The target is the NADP-reducing hydrogenase subunit HndB from a Prolixibacteraceae bacterium.

Target sequence: MQVKVAMATCGIASGAKNVMDFFVRELPKRGIGAVVTQTGCMGYCFAEPTVEITIPGKDPIVFGYVDPAKADEIIERYIKQGELVDGIIPQNYNTITNTD

Starting antibody Fv, with each chain numbered sequentially: VH: EVQLQESGPGLVKPSETLSLTCTVSGDSISNHNWNWIRQPPGRALEWMGYISPGGNTAYSLSLRSRITISRDTSKNQYSLRLSSVTAADTAMYYCALFEIERLAMAYWGQGTTVTVSS VL: DIVLTQSPSSLSASVGDRVTITCRASESSSLSNHYLLHWFQQKPGKAPKLLIYLASILESGVPSRFSGSGSGTDFTLTISSLQPEDFATYYCQQLHRSTATFGQGTKLEIK

Here is the predicted structure of the unmutated complex.
């Protein structure tokens, strides 16, 4: 499992460091094996802090407006239970329907 | 359904500060990215800036030295201040919600006109 | 600075015509296979209305005669059969990092 936190200048100003620290601390405590990394800007500055979660065998999901409370909800509902929580940024719409 | 309503003085004197408020209903101001956009008479839309759920701001380069966007979470409002106004700041002013699921400004207020005149 | 150039700036057309409006961005802006390019319709005295988001996705309640296409820096709004209520000004908008930019607008008038 991978957790990627956007840590560019706009993400740092939005509190991305606190969010990364939350995942690094809480995932092991809850018995979840994951690699937590920081990334450069994902380009979602209007929706920062942003976090990409990749569960093995599933497509990546990007969440926006992530603070420690939302990160807790993501762990308990999405990571543990497979439930989609609010704040998912759209994925892959244009590749299916957008041909000239 | 989220609703946005702009309010403030319709007339501001040159060199003074333009001050507008957007009142939000149907959701918390702390949950979204909130924007100000303006439109001079007969001219194009101009994005001015936003305030994020975390309270961080971003401003257009042309306005950065004169603009402040702030919020009051207890009143569910956010505000625009634009200092040192001139006739070029005469415009219709809109507040707008950036919606994360569309990555777009999907909800707009109806707008309020501000005239800068002696 | 990002610049969006719409073509044409103004256009006269008749009901039933097929209309094409273009938007060219000075830089591409895309994330996770999304182009951060949107189209708005604005009628006189009204707030802009979102028509198409992420280049090609039709907003709910918008008639299917509207469509968006394009990639990279070149985008197109098409109205397949113009209706009387479609006479308006159309704006493209791009989000790039922490800024948003509108095109100069295309005014669509009755011929």
């Amino acid at each position: 499992m991978q957790v990627k936190v956007a840590m560019a200048t706009c993400g740092i100003a939005s509190g991305a460091k606190n969010v990364m620290d939350f995942f690094v601390r809480e995932l092991p405590k809850r018995g979840i094996g994951a690699v937590v990394t920081q990334t450069g800007c994902m380009g979602y500055c209007f929706a920062e802090p942003t976090v990409e979660i990749t569960i093995p065998g599933k497509d990546p999901i990007v969440f926006g407006y992530v603070d420690p409370a939302k990160a807790d909800e993501i762990i308990e509902r999405y990571i543990k239970q497979g439930e989609l929580v609010d704040g998912i940024i759209p994925q892959n719409y244009n590749t299916i329907t957008n041909t000239d | 359904e989220v609703q946005l309503q702009e309010s403030g003085p319709g007339l501001v004197k040159p060199s003074e500060t333009l001050s507008l408020t957007c009142t939000v209903s149907g959701d918390s101001i702390s949950n979204h990215n909130w924007n100000w956009i303006r439109q001079p008479p007969g001219r194009a839309l101009e994005w001015m800036g936003y305030i994020s759920p975390g309270g961080n701001t971003a401003y257009s380069l042309s306005l950065r030295s004169r603009i402040t966007i702030s919020r009051d979470t207890s009143k569910n409002q956010y505000s625009l201040r634009l200092s040192s106004v001139t006739a070029a700041d005469t415009a219709m002013y809109y507040c707008a919600l950036f919606e994360i699921e569309r990555l777009a400004m999907a909800y707009w207020g109806q707008g309020t006109t501000v005239t800068v005149s002696s | 600075d990002i610049v969006l150039t719409q073509s044409p700036s103004s256009l006269s057309a008749s009901v039933g015509d097929r209309v094409t409006i273009t938007c060219r961005a000075s830089e591409s802006s895309s994330l996770s296979n999304h182009y951060l390019l949107h189209w708005f319709q604005q009628k006189p005295g009204k707030a802009p209305k979102l028509l198409i988001y992420l280049a090609s996705i039709l907003e709910s309640g918008v008639p299917s005669r509207f469509s968006g296409s394009g990639s990279g820096t070149d985008f197109t709004l098409t109205i397949s059969s113009l209706q009387p209520e479609d006479f308006a000004t159309y704006y493209c908008q791009q989000l790039h990092r922490s800024t948003a930019t509108f095109g100069q607008g295309t005014k669509l008038e009755i011929k």

All structures and effects described here are computed rather than measured, with each design judged at its predicted interface.

## Heavy 33 and 53, light 33

The first mutant changes heavy asparagine 33 to glutamate, heavy proline 53 to valine and light asparagine 33 to histidine. Heavy Asn33 hydrogen-bonds to target Tyr65 and the backbone of target Phe46, heavy Pro53 rests against Tyr65, and light Asn33 contacts target Asn92.

Predicted binding is far weaker, so the starting design remains the incumbent, or best design so far. No reliable binding orientation emerges. Glutamate cannot donate a side-chain hydrogen bond as asparagine can, which may matter, but the three effects cannot be separated.

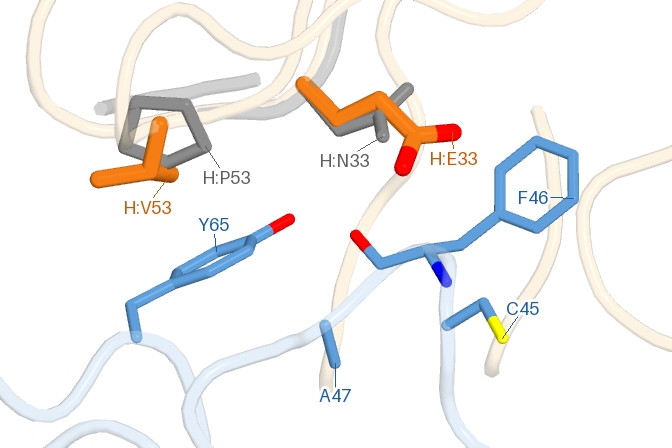
Heavy asparagine 33 to glutamate and proline 53 to valine, overlaid on the earlier pose, with old side chains gray, new ones orange and target residues, including Phe46 and Tyr65, blue. These views use one predicted model apiece and draw its polar contacts as dashes; the description keeps to bonds found in a majority of the models.

## Heavy 52

Heavy serine 52, which has no persistent contact with the target, is changed to glutamine.

Predicted affinity increases, and this mutant becomes the incumbent. Heavy Gln52 hydrogen-bonds to target Ser14 and to the backbone of target Cys45, Phe46 and Glu48. The longer side chain probably brings its amide, both a donor and an acceptor, to polar groups that serine cannot reach.

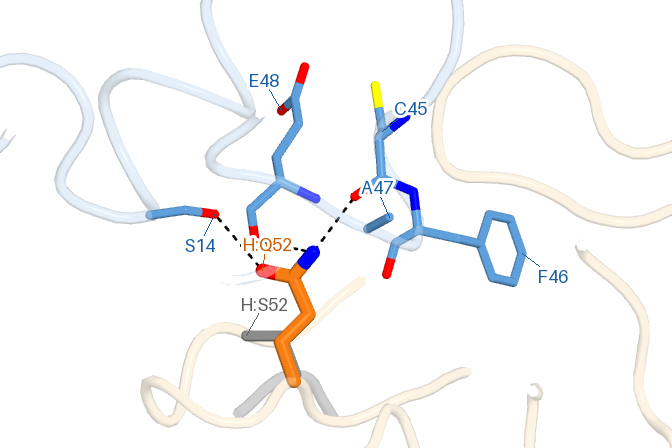
Heavy serine 52 to glutamine, with target Ser14, Cys45, Phe46 and Glu48.

## Heavy 100

The mutation of heavy isoleucine 100 to tyrosine alters a CDR-H3 residue lying against target Ala47, Gly64, Tyr65, Gly87 and Ile89.

The result is a much poorer predicted binder and is discarded. It cannot be placed on the target with confidence. This largely nonpolar patch may suit a compact aliphatic group while leaving too little room for a phenol ring.

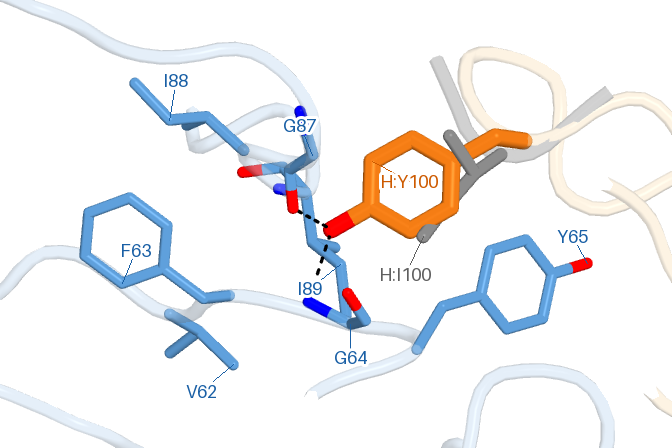
Heavy isoleucine 100 to tyrosine, with target Gly64, Tyr65, Gly87 and Ile89.

## Light 99

Light threonine 99, which only grazes target Phe46, becomes serine.

Predicted affinity is essentially unchanged, and the incumbent stays. Serine keeps the same marginal contact, suggesting that the threonine methyl group contributes little.

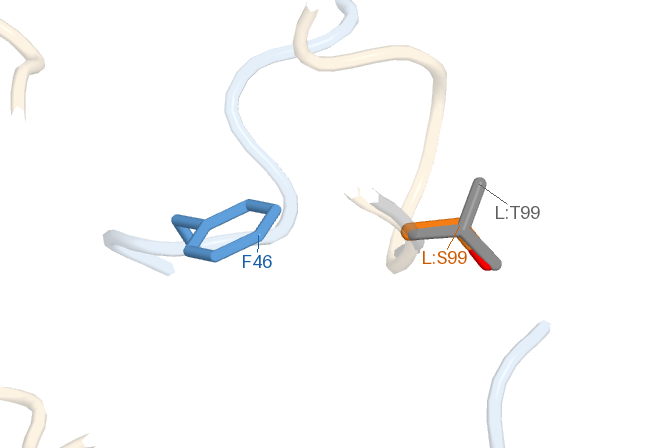
Light threonine 99 to serine, beside target Phe46.

## Light 57

In CDR-L2, light isoleucine 57 contacts target Tyr93 and is changed to asparagine.

Predicted binding is about as strong as before, so isoleucine is retained. Light Asn57 meets target Asn94 and hydrogen-bonds to its backbone, while contacts elsewhere with target Gly87, Pro90 and Gln91 are lost. The gains and losses plausibly cancel.

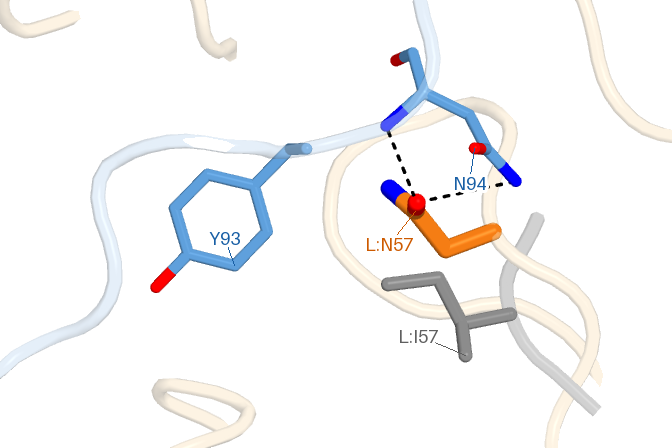
Light isoleucine 57 to asparagine, with target Tyr93 and Asn94.

## Heavy 50

This mutant changes heavy tyrosine 50 to isoleucine. In the incumbent, the tyrosine lies against target Phe46 and hydrogen-bonds to the backbone of target Cys45.

Predicted affinity decreases, and the mutation is dropped. Isoleucine still touches Phe46, but its side chain cannot form the hydrogen bond. The antibody shifts, gaining some polar contacts while heavy Gln52 loses its bonds to target Ser14 and Glu48. The tyrosine may therefore help to position CDR-H2 as a whole.

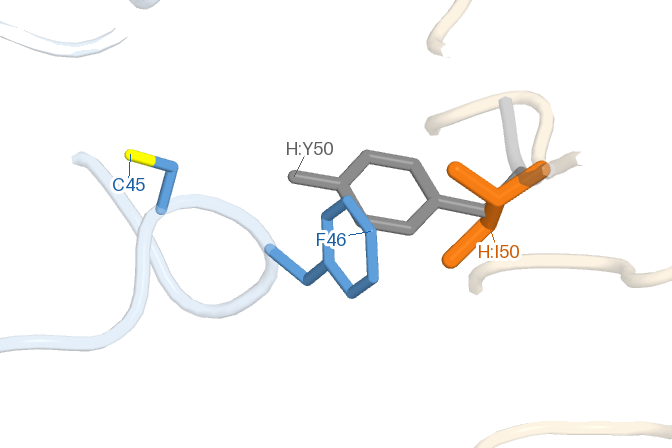
Heavy tyrosine 50 to isoleucine, with target Cys45 and Phe46.

## Heavy 53 and 100, light 36

Three mutations are combined: heavy proline 53 to glutamate, heavy isoleucine 100 to asparagine and light leucine 36 to isoleucine. Both original heavy residues contact target Tyr65, with Ile100 also covering the nonpolar patch beside it, while light Leu36 brushes target Gly43.

The mutant is far inferior by the score and is set aside. Its binding geometry is uncertain. Placing polar groups against nonpolar surface is a likely cost, although no single mutation can be blamed.

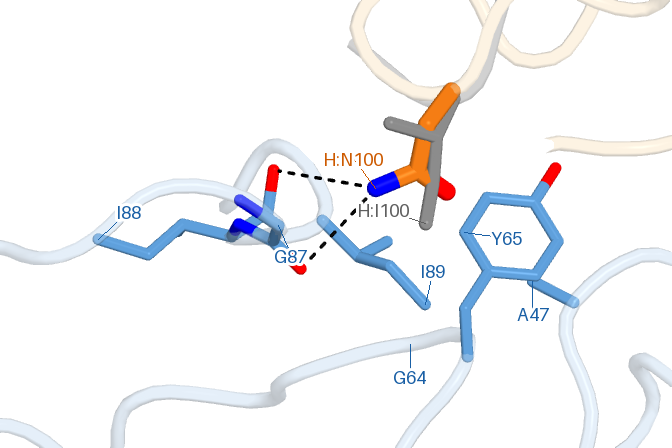
Heavy isoleucine 100 to asparagine, with target Ala47, Tyr65 and Ile89.

## Heavy 52 revisited

Changing heavy glutamine 52 to tryptophan replaces the residue that hydrogen-bonds to target Ser14, Cys45, Phe46 and Glu48.

Predicted affinity is much lower, so glutamine stays. The prediction yields no dependable complex. A rigid indole is probably too bulky for this site, and it cannot reproduce the hydrogen bonding of an amide.

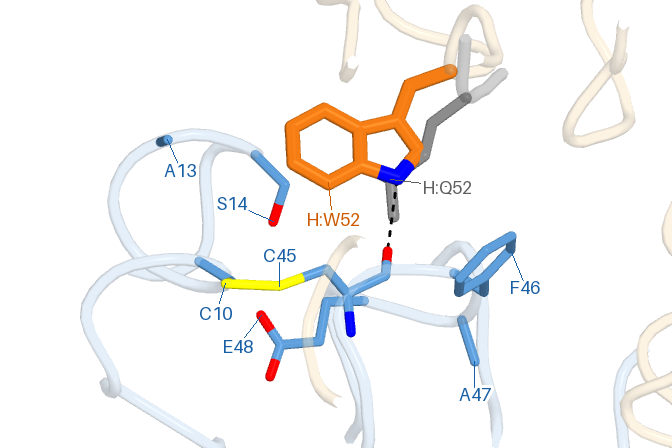
Heavy glutamine 52 to tryptophan, with target Ser14, Cys45, Phe46 and Glu48.

## Heavy 31 and 53, light 95

This mutant changes heavy asparagine 31 to aspartate, heavy proline 53 to glycine and light leucine 95 to glycine. Heavy Asn31 skims target Tyr65, heavy Pro53 sits against it, and light Leu95 contacts target Phe46.

Predicted binding is weaker, and none of the mutations is kept. Heavy Asp31 remains peripheral, heavy Gly53 makes a backbone hydrogen bond to Tyr65, and light Gly95 only just reaches target Tyr44. New contacts appear elsewhere, but heavy Gln52 and Asn56 lose their bonds to target Ser14. The glycines may sacrifice packing and loop rigidity, though their effects are not isolated.

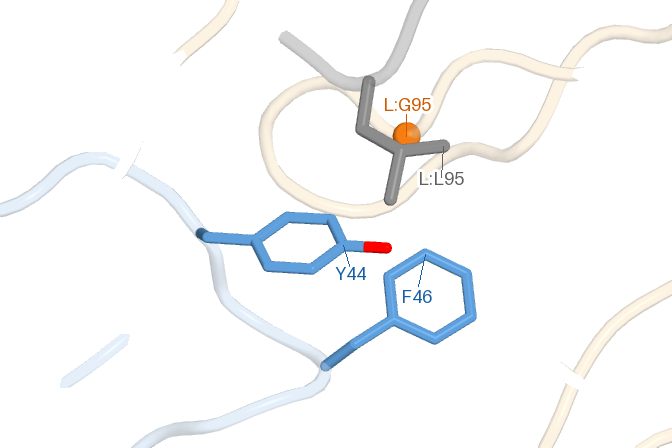
Light leucine 95 to glycine, with target Tyr44 and Phe46.

## Heavy 103, light 54 and 57

The mutations here are heavy leucine 103 to lysine, light leucine 54 to tyrosine and light isoleucine 57 to tryptophan. Heavy Leu103 lies against target Tyr44, Ile89 and Pro90, while the two light residues touch target Pro90 and Tyr93, respectively.

Predicted affinity decreases sharply, leaving the incumbent in place. The antibody shifts, heavy Lys103 retains only Tyr44, and neither new aromatic residue holds a stable contact. Charge on a hydrophobic surface, added bulk in CDR-L2, or both could be responsible.

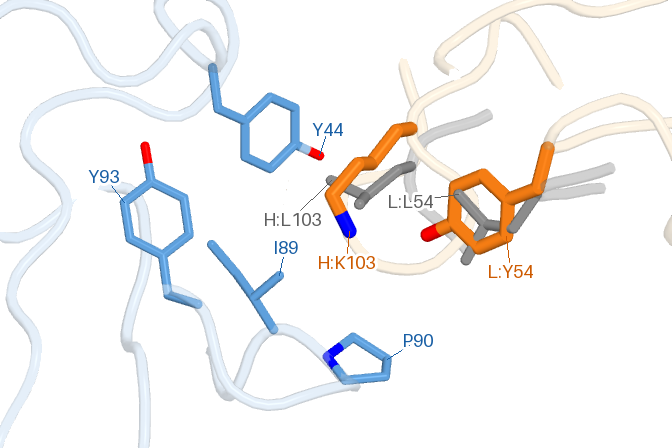
Heavy leucine 103 to lysine and light leucine 54 to tyrosine, with target Tyr44, Ile89, Pro90 and Tyr93.

## Heavy 98

Heavy phenylalanine 98, which rests against target Phe46, is changed to methionine.

This is a far poorer predicted binder, and phenylalanine is retained. No well-defined binding mode is found. Since methionine is also hydrophobic, the flat, rigid shape of the ring is probably what matters.

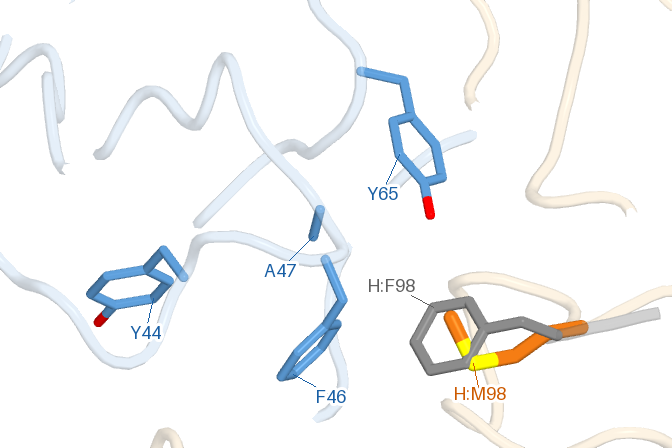
Heavy phenylalanine 98 to methionine, with target Tyr44, Phe46 and Tyr65.

## Heavy 101

The mutation of heavy glutamate 101 to serine shortens a residue in glancing contact with target Ile88, Pro90 and Tyr93.

Predicted affinity hardly moves, and the incumbent stands. The backbone of heavy Ser101 hydrogen-bonds to Tyr93, while light His34 loses its bond to target Gln91. The negative charge appears dispensable.

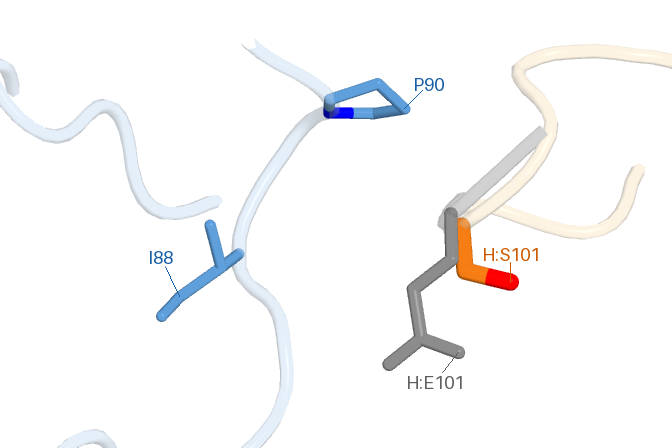
Heavy glutamate 101 to serine, with target Ile88 and Pro90.

## Heavy 56

Heavy asparagine 56 becomes tyrosine. The asparagine lies against the helical target residues Ala13 and Ser14 and hydrogen-bonds to the latter.

The two designs are comparable by the score, so asparagine stays. Tyrosine keeps the packing without the hydrogen bond, which suggests that this position has spare room and does not depend on that bond.

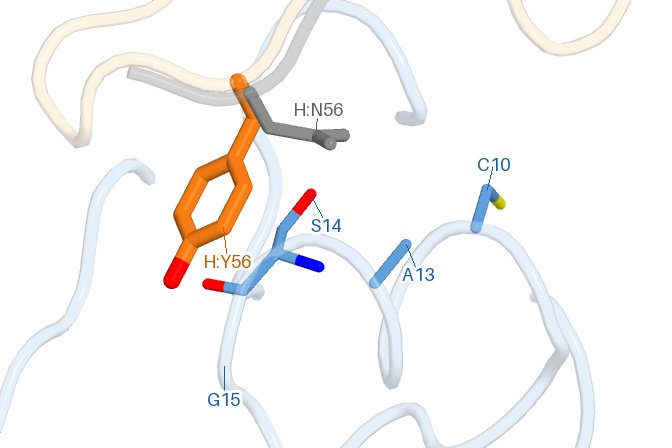
Heavy asparagine 56 to tyrosine, with target Ala13 and Ser14.

## Light 36

Light leucine 36, in faint contact with target Gly43, is changed to arginine.

Predicted binding is similar, and the mutation is not adopted. Arginine hydrogen-bonds to the Gly43 backbone, but heavy Asn56 loses its bond to target Ser14, and light His34 loses those to target Pro90 and Gln91. These losses may offset the new interaction.

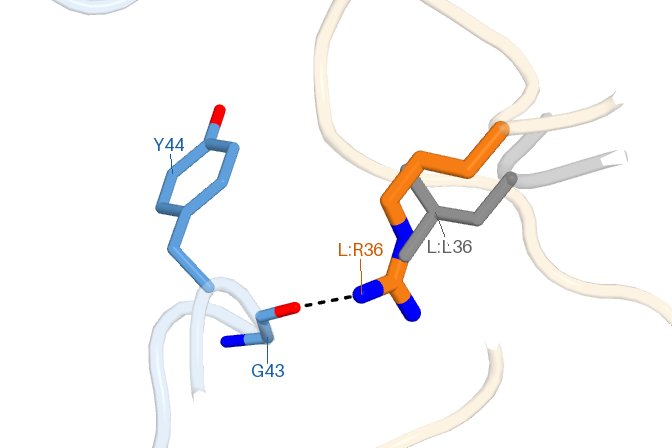
Light leucine 36 to arginine, with target Gly43 and Tyr44.

## Light 31

In CDR-L1, light leucine 31 contacts target Met42, Gly43 and Tyr44 and is changed to threonine.

Predicted affinity is much higher, making this mutant the incumbent. Light Thr31 keeps Gly43 and Tyr44 but leaves Met42. Elsewhere, light Asn33 gains a hydrogen bond to target Gln91, and heavy Glu101 engages target Pro90 and Tyr93, while some contacts lapse, including the bond from heavy Tyr50 to target Cys45. The smaller side chain may let neighboring loops settle more favorably, but the contacts alone do not explain so large a gain.

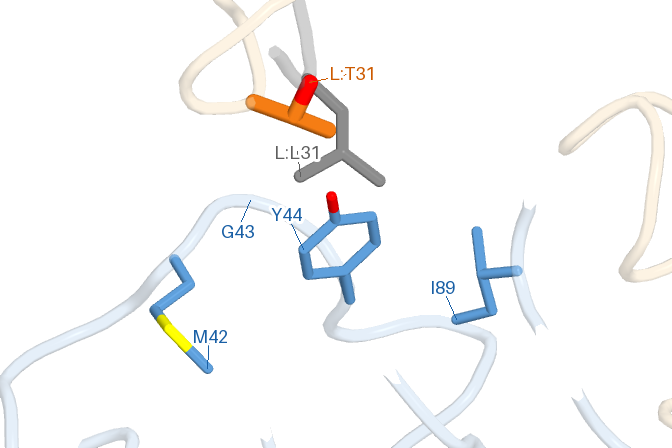
Light leucine 31 to threonine, with target Met42, Gly43 and Tyr44.

## Heavy 54 and 100, light 32

This mutant changes heavy glycine 54 to serine, heavy isoleucine 100 to leucine and light serine 32 to lysine. Heavy Gly54 has no lasting target contact, heavy Ile100 touches target Ala47, Gly64, Tyr65 and Ile89, and light Ser32 grazes target Met42 and Gln91.

It is a better predicted binder, and all three mutations are carried forward. Heavy Ser54 now contacts target Ser14, heavy Leu100 trades target Gly64 for Gly87, and light Lys32 only brushes Met42. The added helix contact or the reshaped aliphatic packing could account for the gain, but no mutation can be credited individually.

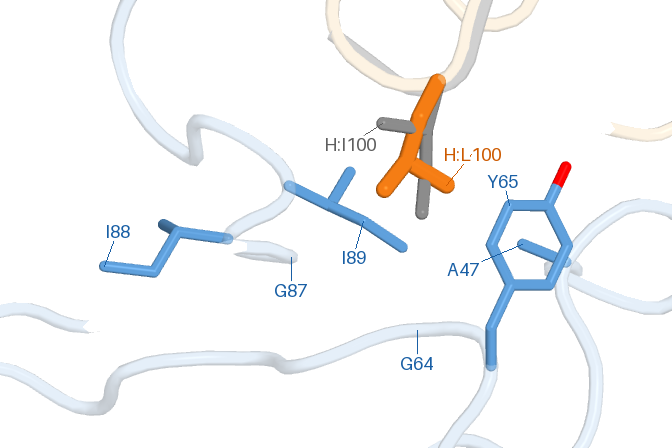
Heavy isoleucine 100 to leucine, with target Ala47, Tyr65, Gly87 and Ile89.

## The resulting design and the target's preferences

The best design carries heavy Gln52, Ser54 and Leu100 with light Thr31 and Lys32. Its predicted binding is far stronger than that of the starting antibody, and its interface is modelled with confidence.

Final sequence: VH: EVQLQESGPGLVKPSETLSLTCTVSGDSISNHNWNWIRQPPGRALEWMGYIQPSGNTAYSLSLRSRITISRDTSKNQYSLRLSSVTAADTAMYYCALFELERLAMAYWGQGTTVTVSS VL: DIVLTQSPSSLSASVGDRVTITCRASESSSTKNHYLLHWFQQKPGKAPKLLIYLASILESGVPSRFSGSGSGTDFTLTISSLQPEDFATYYCQQLHRSTATFGQGTKLEIK

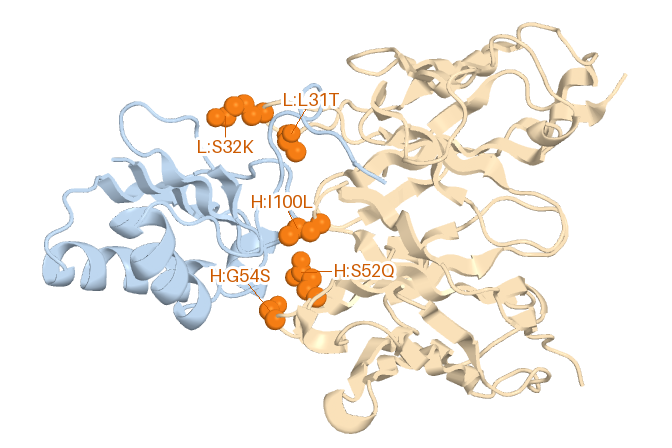
The final complex, with the target pale blue, the antibody pale orange and side chains that differ from the start as orange spheres.

The predictions favor a binder that surrounds target Phe46 with aromatic and aliphatic side chains, here heavy Trp47, Tyr50, Phe98 and Met105 and light Leu95. The rings at heavy 50 and 98 are each preferred to the nonaromatic replacement tried. Beside this cluster, glutamine at heavy 52 supplies a slender polar side chain that reaches target Ser14 and the backbone of Cys45 and Phe46, while heavy Asn33 hydrogen-bonds to target Phe46 and Tyr65.

The target surface around Ala47, Tyr65 and Ile89 favors isoleucine or leucine at heavy 100, with heavy Leu103 covering target Tyr44 nearby. Against target Gly43 and Tyr44, the smaller threonine is strongly preferred to leucine at light 31. Heavy 56 and 101 and light 36, 57 and 99 tolerate the single substitutions tried, and a new hydrogen bond at such positions need not raise predicted affinity.

The predictions argue against large aromatics at heavy 52 or 100 and against removing the rings that meet target Phe46. With less certainty, because the evidence comes from combined mutations, they also disfavor polar or charged residues at heavy 100 and 103, glutamate at heavy 33, glycine at light 95 and the replacement of heavy Pro53.